# Minibinder edits against a DUF995 protein

The target is a DUF995 domain-containing protein from Hyphomicrobiales, possibly a single domain of it. Its binding site lies mostly on strands and loops and mixes hydrophobic and charged side chains.

Target sequence: MKFRLSVTALFFTCVPLSTTLSATLPEGATELSSQEVRSMYEGKSSDWKSVRIFFASDGSAKMVRKDKKAYGEGNWKVSGNKMCLTIETVQVASGKKQKVDDCYTWHKSGEKYFMRWSGDEAKADAYRDNEPSRLSKGDRVSKEFAGLKK

Starting binder, 93 residues: MSLRDRVLEAIARVAERLSERGYTVDIFEDDELVFSSDSGEVVVFPPDDVAESLSEEDRELVEEFWRLYHRLDLTPEERELVRRIVFHAMNVD

The starting binder sets its first two strands against target R65, Q91, K96 and K97. Its third helix and tail reach the target's W48–V51 stretch, V100–D102 and W117.

All structures and outcomes here are computed predictions, not laboratory measurements. Each variant is made from the parent, the best design so far, and compared with it. Edits always refer to binder residues.

## E9R and E32D

This variant's affinity is estimated to be close to the parent's, and neither edit is kept. In the first helix, E9 only grazes target K123, and arginine makes no lasting contact. On the second strand, the shorter D32 retains the glutamate's salt bridge to target K96, so either acid seems able to reach it.

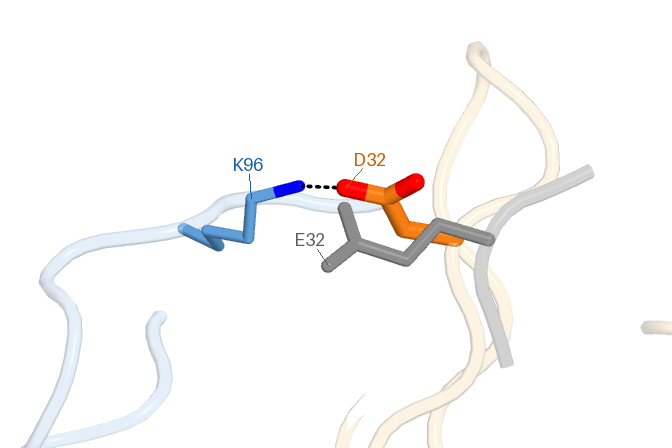
E32D beside target K96, with the old side chain in gray, the new one in orange and target residues in blue. Here and below, any dashes link polar atoms that lie close in one sampled model; the text counts only contacts that most of the models share.

## D38N and M90K

Predicted affinity decreases, so the parent stays. Loop residue 38 loses a faint contact with target K69. In the third helix, K90 keeps the backbone hydrogen bond to target S50 but brings positive charge near target R65. The binder shifts, gaining contacts around target K97 and Q98 while losing others with R65, Q91 and K69. Repulsion is a plausible cause, though the two edits are not separated.

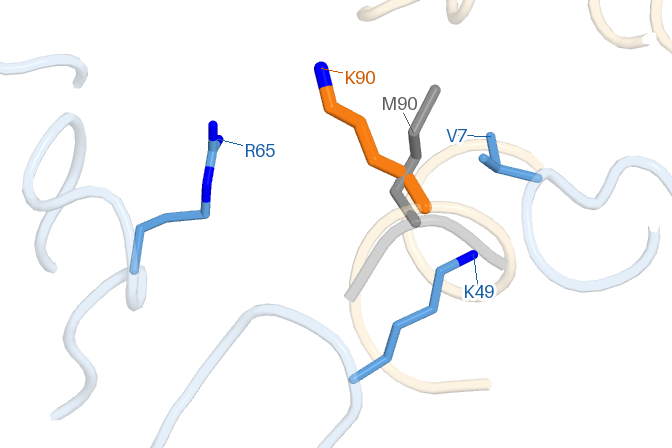
M90K near target K49 and R65.

## R21E and V92I

Modelled binding is judged worse than the parent's, and both edits are dropped. R21, in the first helix, has no stable target contact. V92, in the tail, rests on target W48 and hydrogen-bonds through its backbone to target K49 and R134. The variant cannot be placed reliably on the target, so its contacts cannot show which edit is responsible.

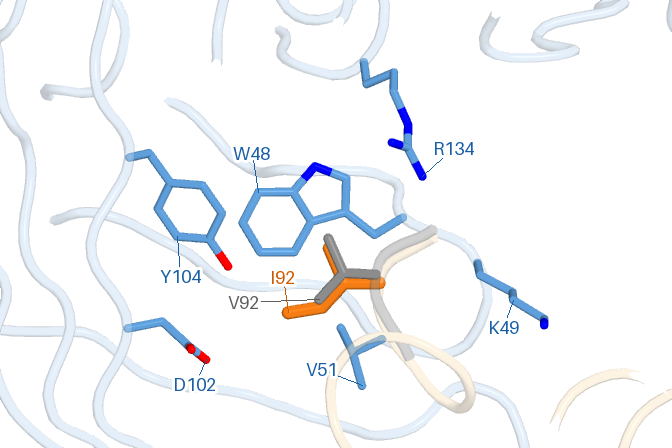
V92I with target W48, K49 and R134 among the surrounding residues.

## D26F

D26F is predicted to preserve affinity and is not carried forward. On the first strand, D26 forms a salt bridge with target R65 and a hydrogen bond with target Q91. Phenylalanine gives up both but still lies against Q91. Binder N91 gains a hydrogen bond to target R65 and binder R83 meets target Q98, which may offset the loss.

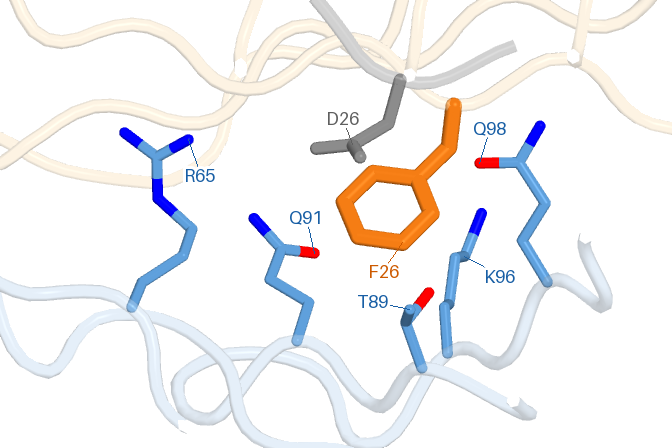
D26F near target R65, Q91 and Q98.

## N91R

Predicted binding improves greatly under N91R, and this variant becomes the parent. At the end of the third helix, asparagine lies against target S50 and V51 and pairs its backbone with target K49 and S50. Arginine instead stretches across target W48 and Y104, hydrogen-bonds to Y104 and forms a salt bridge with D102. A long, positive side chain probably suits this patch because it can cover aromatic rings while reaching an acid.

The binder also shifts. Its M90 now packs and pairs backbones with target S50, its S19 bonds to target K49, and its V92 leaves target W48.

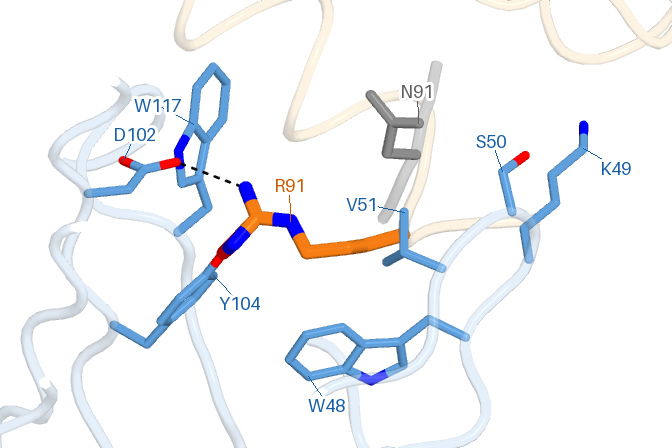
N91R with target W48, S50, D102 and Y104.

## E20Y

The E20Y variant's affinity is estimated to be far below the parent's, and the edit is discarded. Both glutamate and tyrosine at this first-helix position only brush target K49. The contacts do not explain the drop.

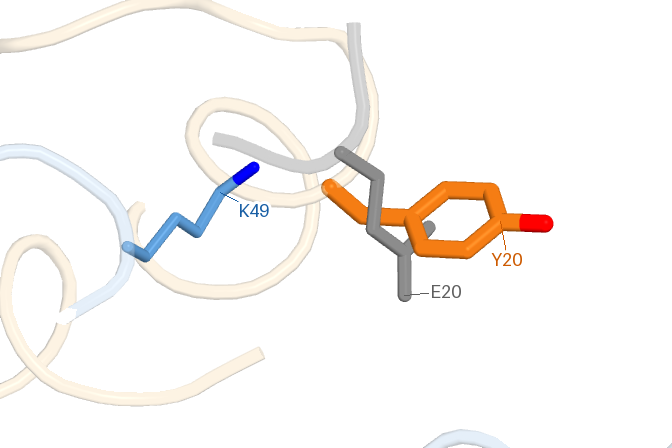
E20Y beside target K49.

## V92Q

Predicted affinity falls with V92Q, leaving the parent in place. In this parent, tail residue V92 sits against target R128. Glutamine keeps that contact and adds a hydrogen bond to the same arginine. The reason for the decline is unclear, but an extra hydrogen bond is evidently no guarantee of a better prediction.

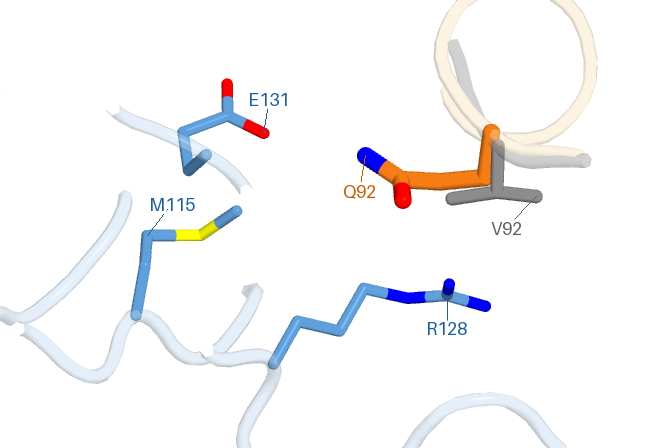
V92Q near target M115, R128 and E131, with the old binder laid onto the new pose.

## T24I and E29D

Modelled binding is judged better, and both edits pass into the new parent. On the first strand, T24 hydrogen-bonds to target R65. Isoleucine trades that bond for packing against both R65 and S50 of the target, plausibly using the arginine's hydrocarbon stem. In the following loop, E29 has no lasting contact, while aspartate just reaches target K97. Neither edit is tested alone, so the gain belongs to the pair.

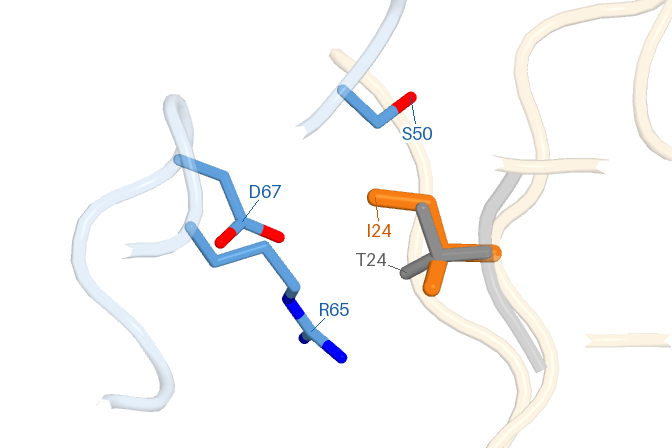
T24I with target S50, R65 and D67.

## H88Y

H88Y is predicted to leave affinity about level, and the parent is retained. H88, in the third helix, rests on target W117. Tyrosine keeps this contact and extends to target Y104, but the added aromatic packing brings no apparent benefit.

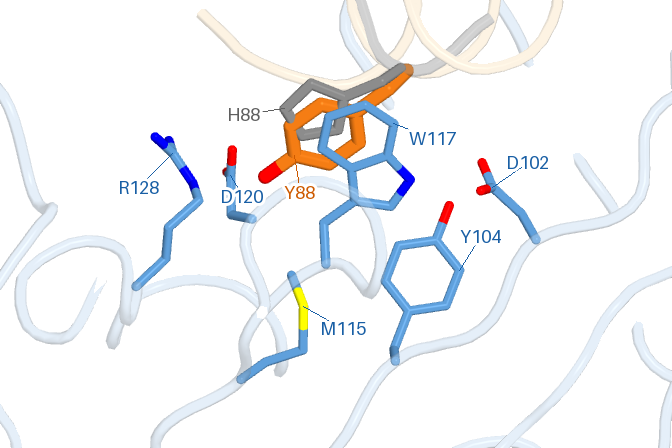
H88Y near target Y104 and W117.

## M90F

Predicted binding is severely impaired under M90F, so the edit is dropped. Methionine packs against target S50 and V51. Phenylalanine maintains backbone hydrogen bonding to S50 but loses that packing, and binder I24 also loses its contact with target S50. A rigid ring may fit this spot less well than a flexible, uncharged chain.

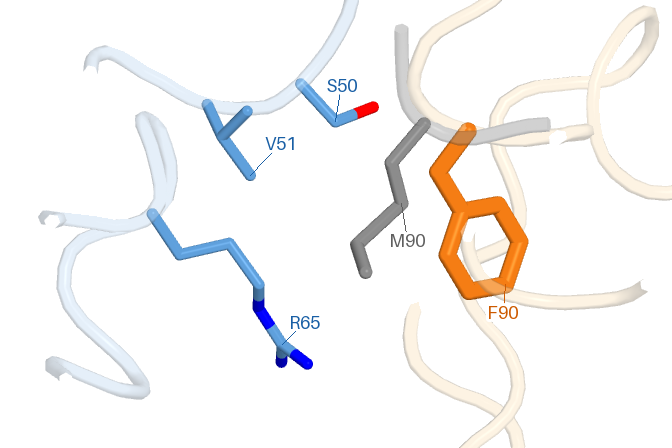
M90F with target S50, V51 and R65.

## F28Q

This variant's affinity is estimated to be much lower than the parent's, and F28Q is not kept. On the first strand, F28 lies across target Q91, K96 and K97. Glutamine loses Q91 and only skims the lysines, while binder S19 and I24 lose contacts with target K49 and S50. The long side chains of this target patch probably need a nonpolar partner to pack against.

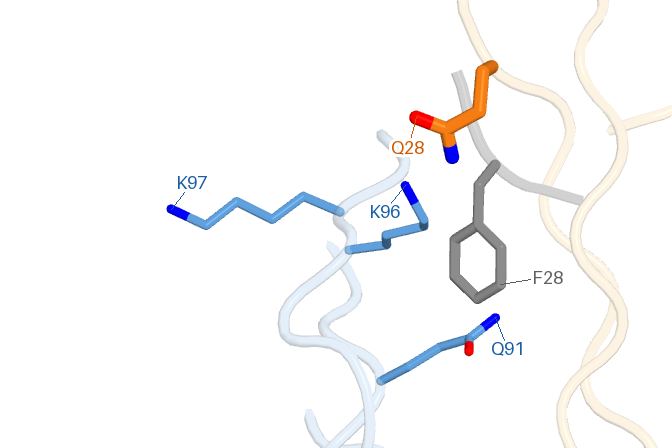
F28Q facing target Q91, K96 and K97.

## G40S

Predicted affinity is maintained with G40S, and the parent is unchanged. On the third strand, glycine makes a backbone hydrogen bond to target K69, whereas serine has only a glancing contact. That bond appears to contribute little.

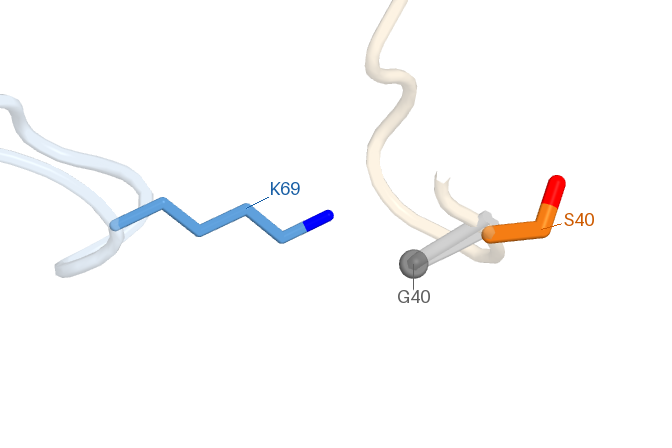
G40S beside target K69.

## D29A and A89G

Modelled binding is judged far worse, and neither edit is carried forward. In the parent, loop residue D29 grazes target K97 and third-helix residue A89 grazes target K49. The variant yields no trustworthy binding pose. Glycine can destabilize a helix and alanine removes a charge near a lysine, but either explanation is conjecture.

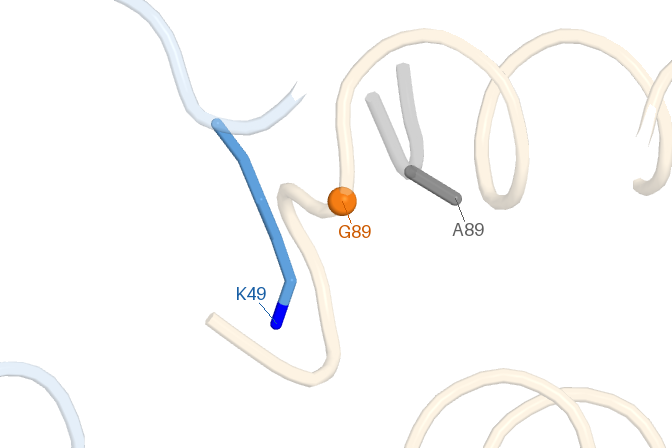
A89G near target K49.

## F28L

F28L is predicted to enhance affinity, and this variant becomes the parent. Leucine keeps the packing on target Q91 and K96 but gives up K97. The backbone of neighboring binder D29 now pairs with target K97, although its acid comes near target E88. Binder D26 switches its hydrogen bond from target Q98 to Q91.

Taken with F28Q, this suggests that position 28 needs a hydrophobic side chain, and that a smaller one may let the backbones approach.

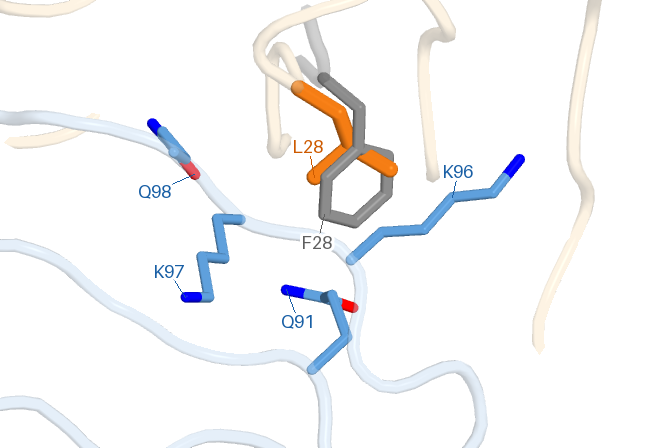
F28L with target Q91, K96, K97 and Q98.

## A15V

Predicted binding is preserved under A15V, and the edit is not adopted. Neither side chain at this first-helix position has a stable target contact. Elsewhere, binder D29 moves away from target E88 and binder R84 loses its packing on target D101, with no clear net effect.

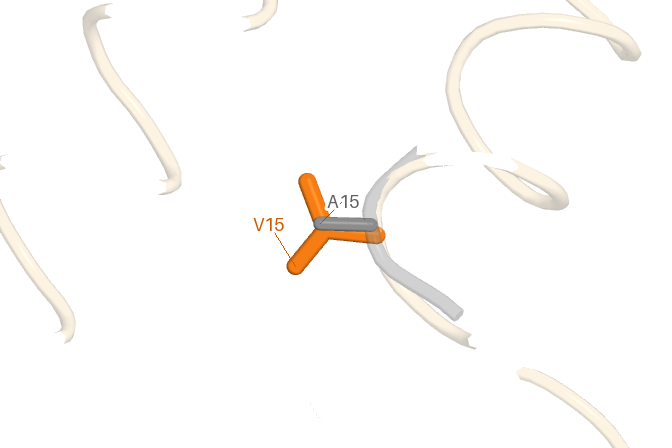
A15V, with no target residue close enough to be drawn.

## H88E

The H88E variant's affinity is estimated to be near the parent's, and the parent stands. Glutamate still lies against target W117, though its charge is close to target D102. Binder F87 exchanges target L85 for W48, and binder R91 nears the like-charged target R128. With histidine, tyrosine and glutamate all tolerated, position 88 seems undemanding.

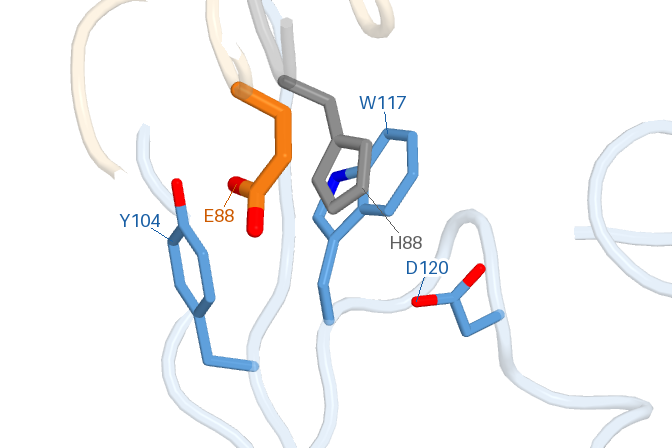
H88E near target Y104, W117 and D120.

## E20A

Predicted affinity holds steady with E20A, which is not kept. Alanine brushes target K49 as glutamate does, and binder V42 gains contact with target K69. The acid appears dispensable, so the earlier result for tyrosine more likely reflects its bulk than the lost charge.

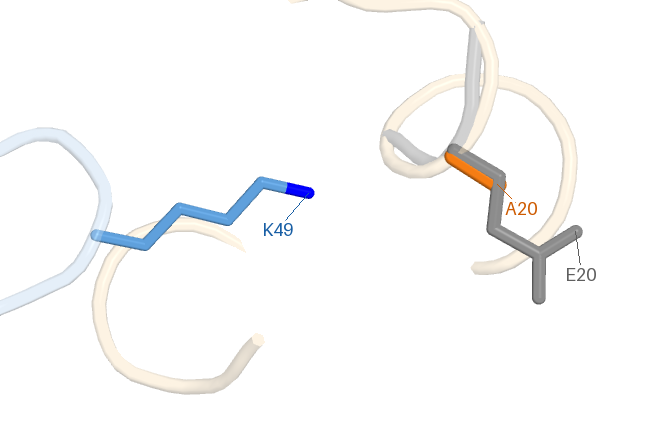
E20A beside target K49.

## Final design

The best design overall is the F28L variant, carrying T24I, F28L, E29D and N91R. It is predicted to bind far better than the starting binder, and its interface is modelled with confidence.

Final sequence: MSLRDRVLEAIARVAERLSERGYIVDILDDDELVFSSDSGEVVVFPPDDVAESLSEEDRELVEEFWRLYHRLDLTPEERELVRRIVFHAMRVD

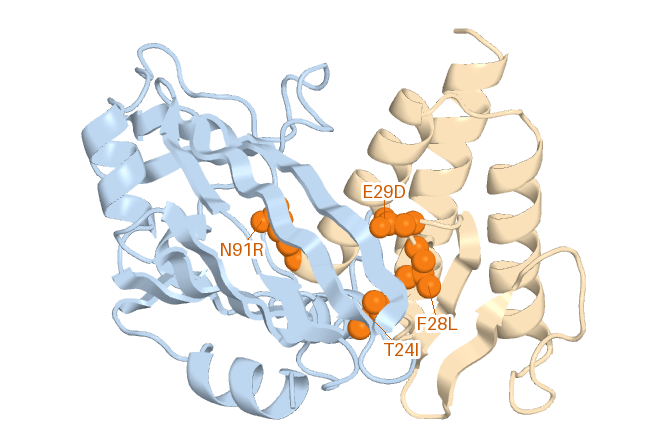
The final complex, with the target in pale blue, the binder in pale orange and side chains that differ from the start as orange spheres.

## What this target wants

The predictions most clearly favor arginine at binder position 91, lying across target W48 and Y104 within reach of an acid. That partner is target D102 when the edit first appears and E131 in the final model. Beside it, they favor methionine at 90, packing on target S50 and V51, and valine at 92. Binder F87 covers target L85 and V100, though no edit tests it, and position 88 accepts varied side chains against target W117.

On the binder's first strand, the predictions favor a hydrophobic residue at 28 against target Q91 and K96, with leucine ahead of phenylalanine. Isoleucine at 24 and aspartate at 29 are favored as a pair. Binder acids D26, D30 and E32 complement target R65 and K96, although the salt bridge from 26 appears replaceable.

The predictions disfavor glutamine at 28 or 92, phenylalanine at 90 and tyrosine at 20. They also disfavor the pairs D38N with M90K, R21E with V92I, and D29A with A89G, without showing which edit in each carries the cost.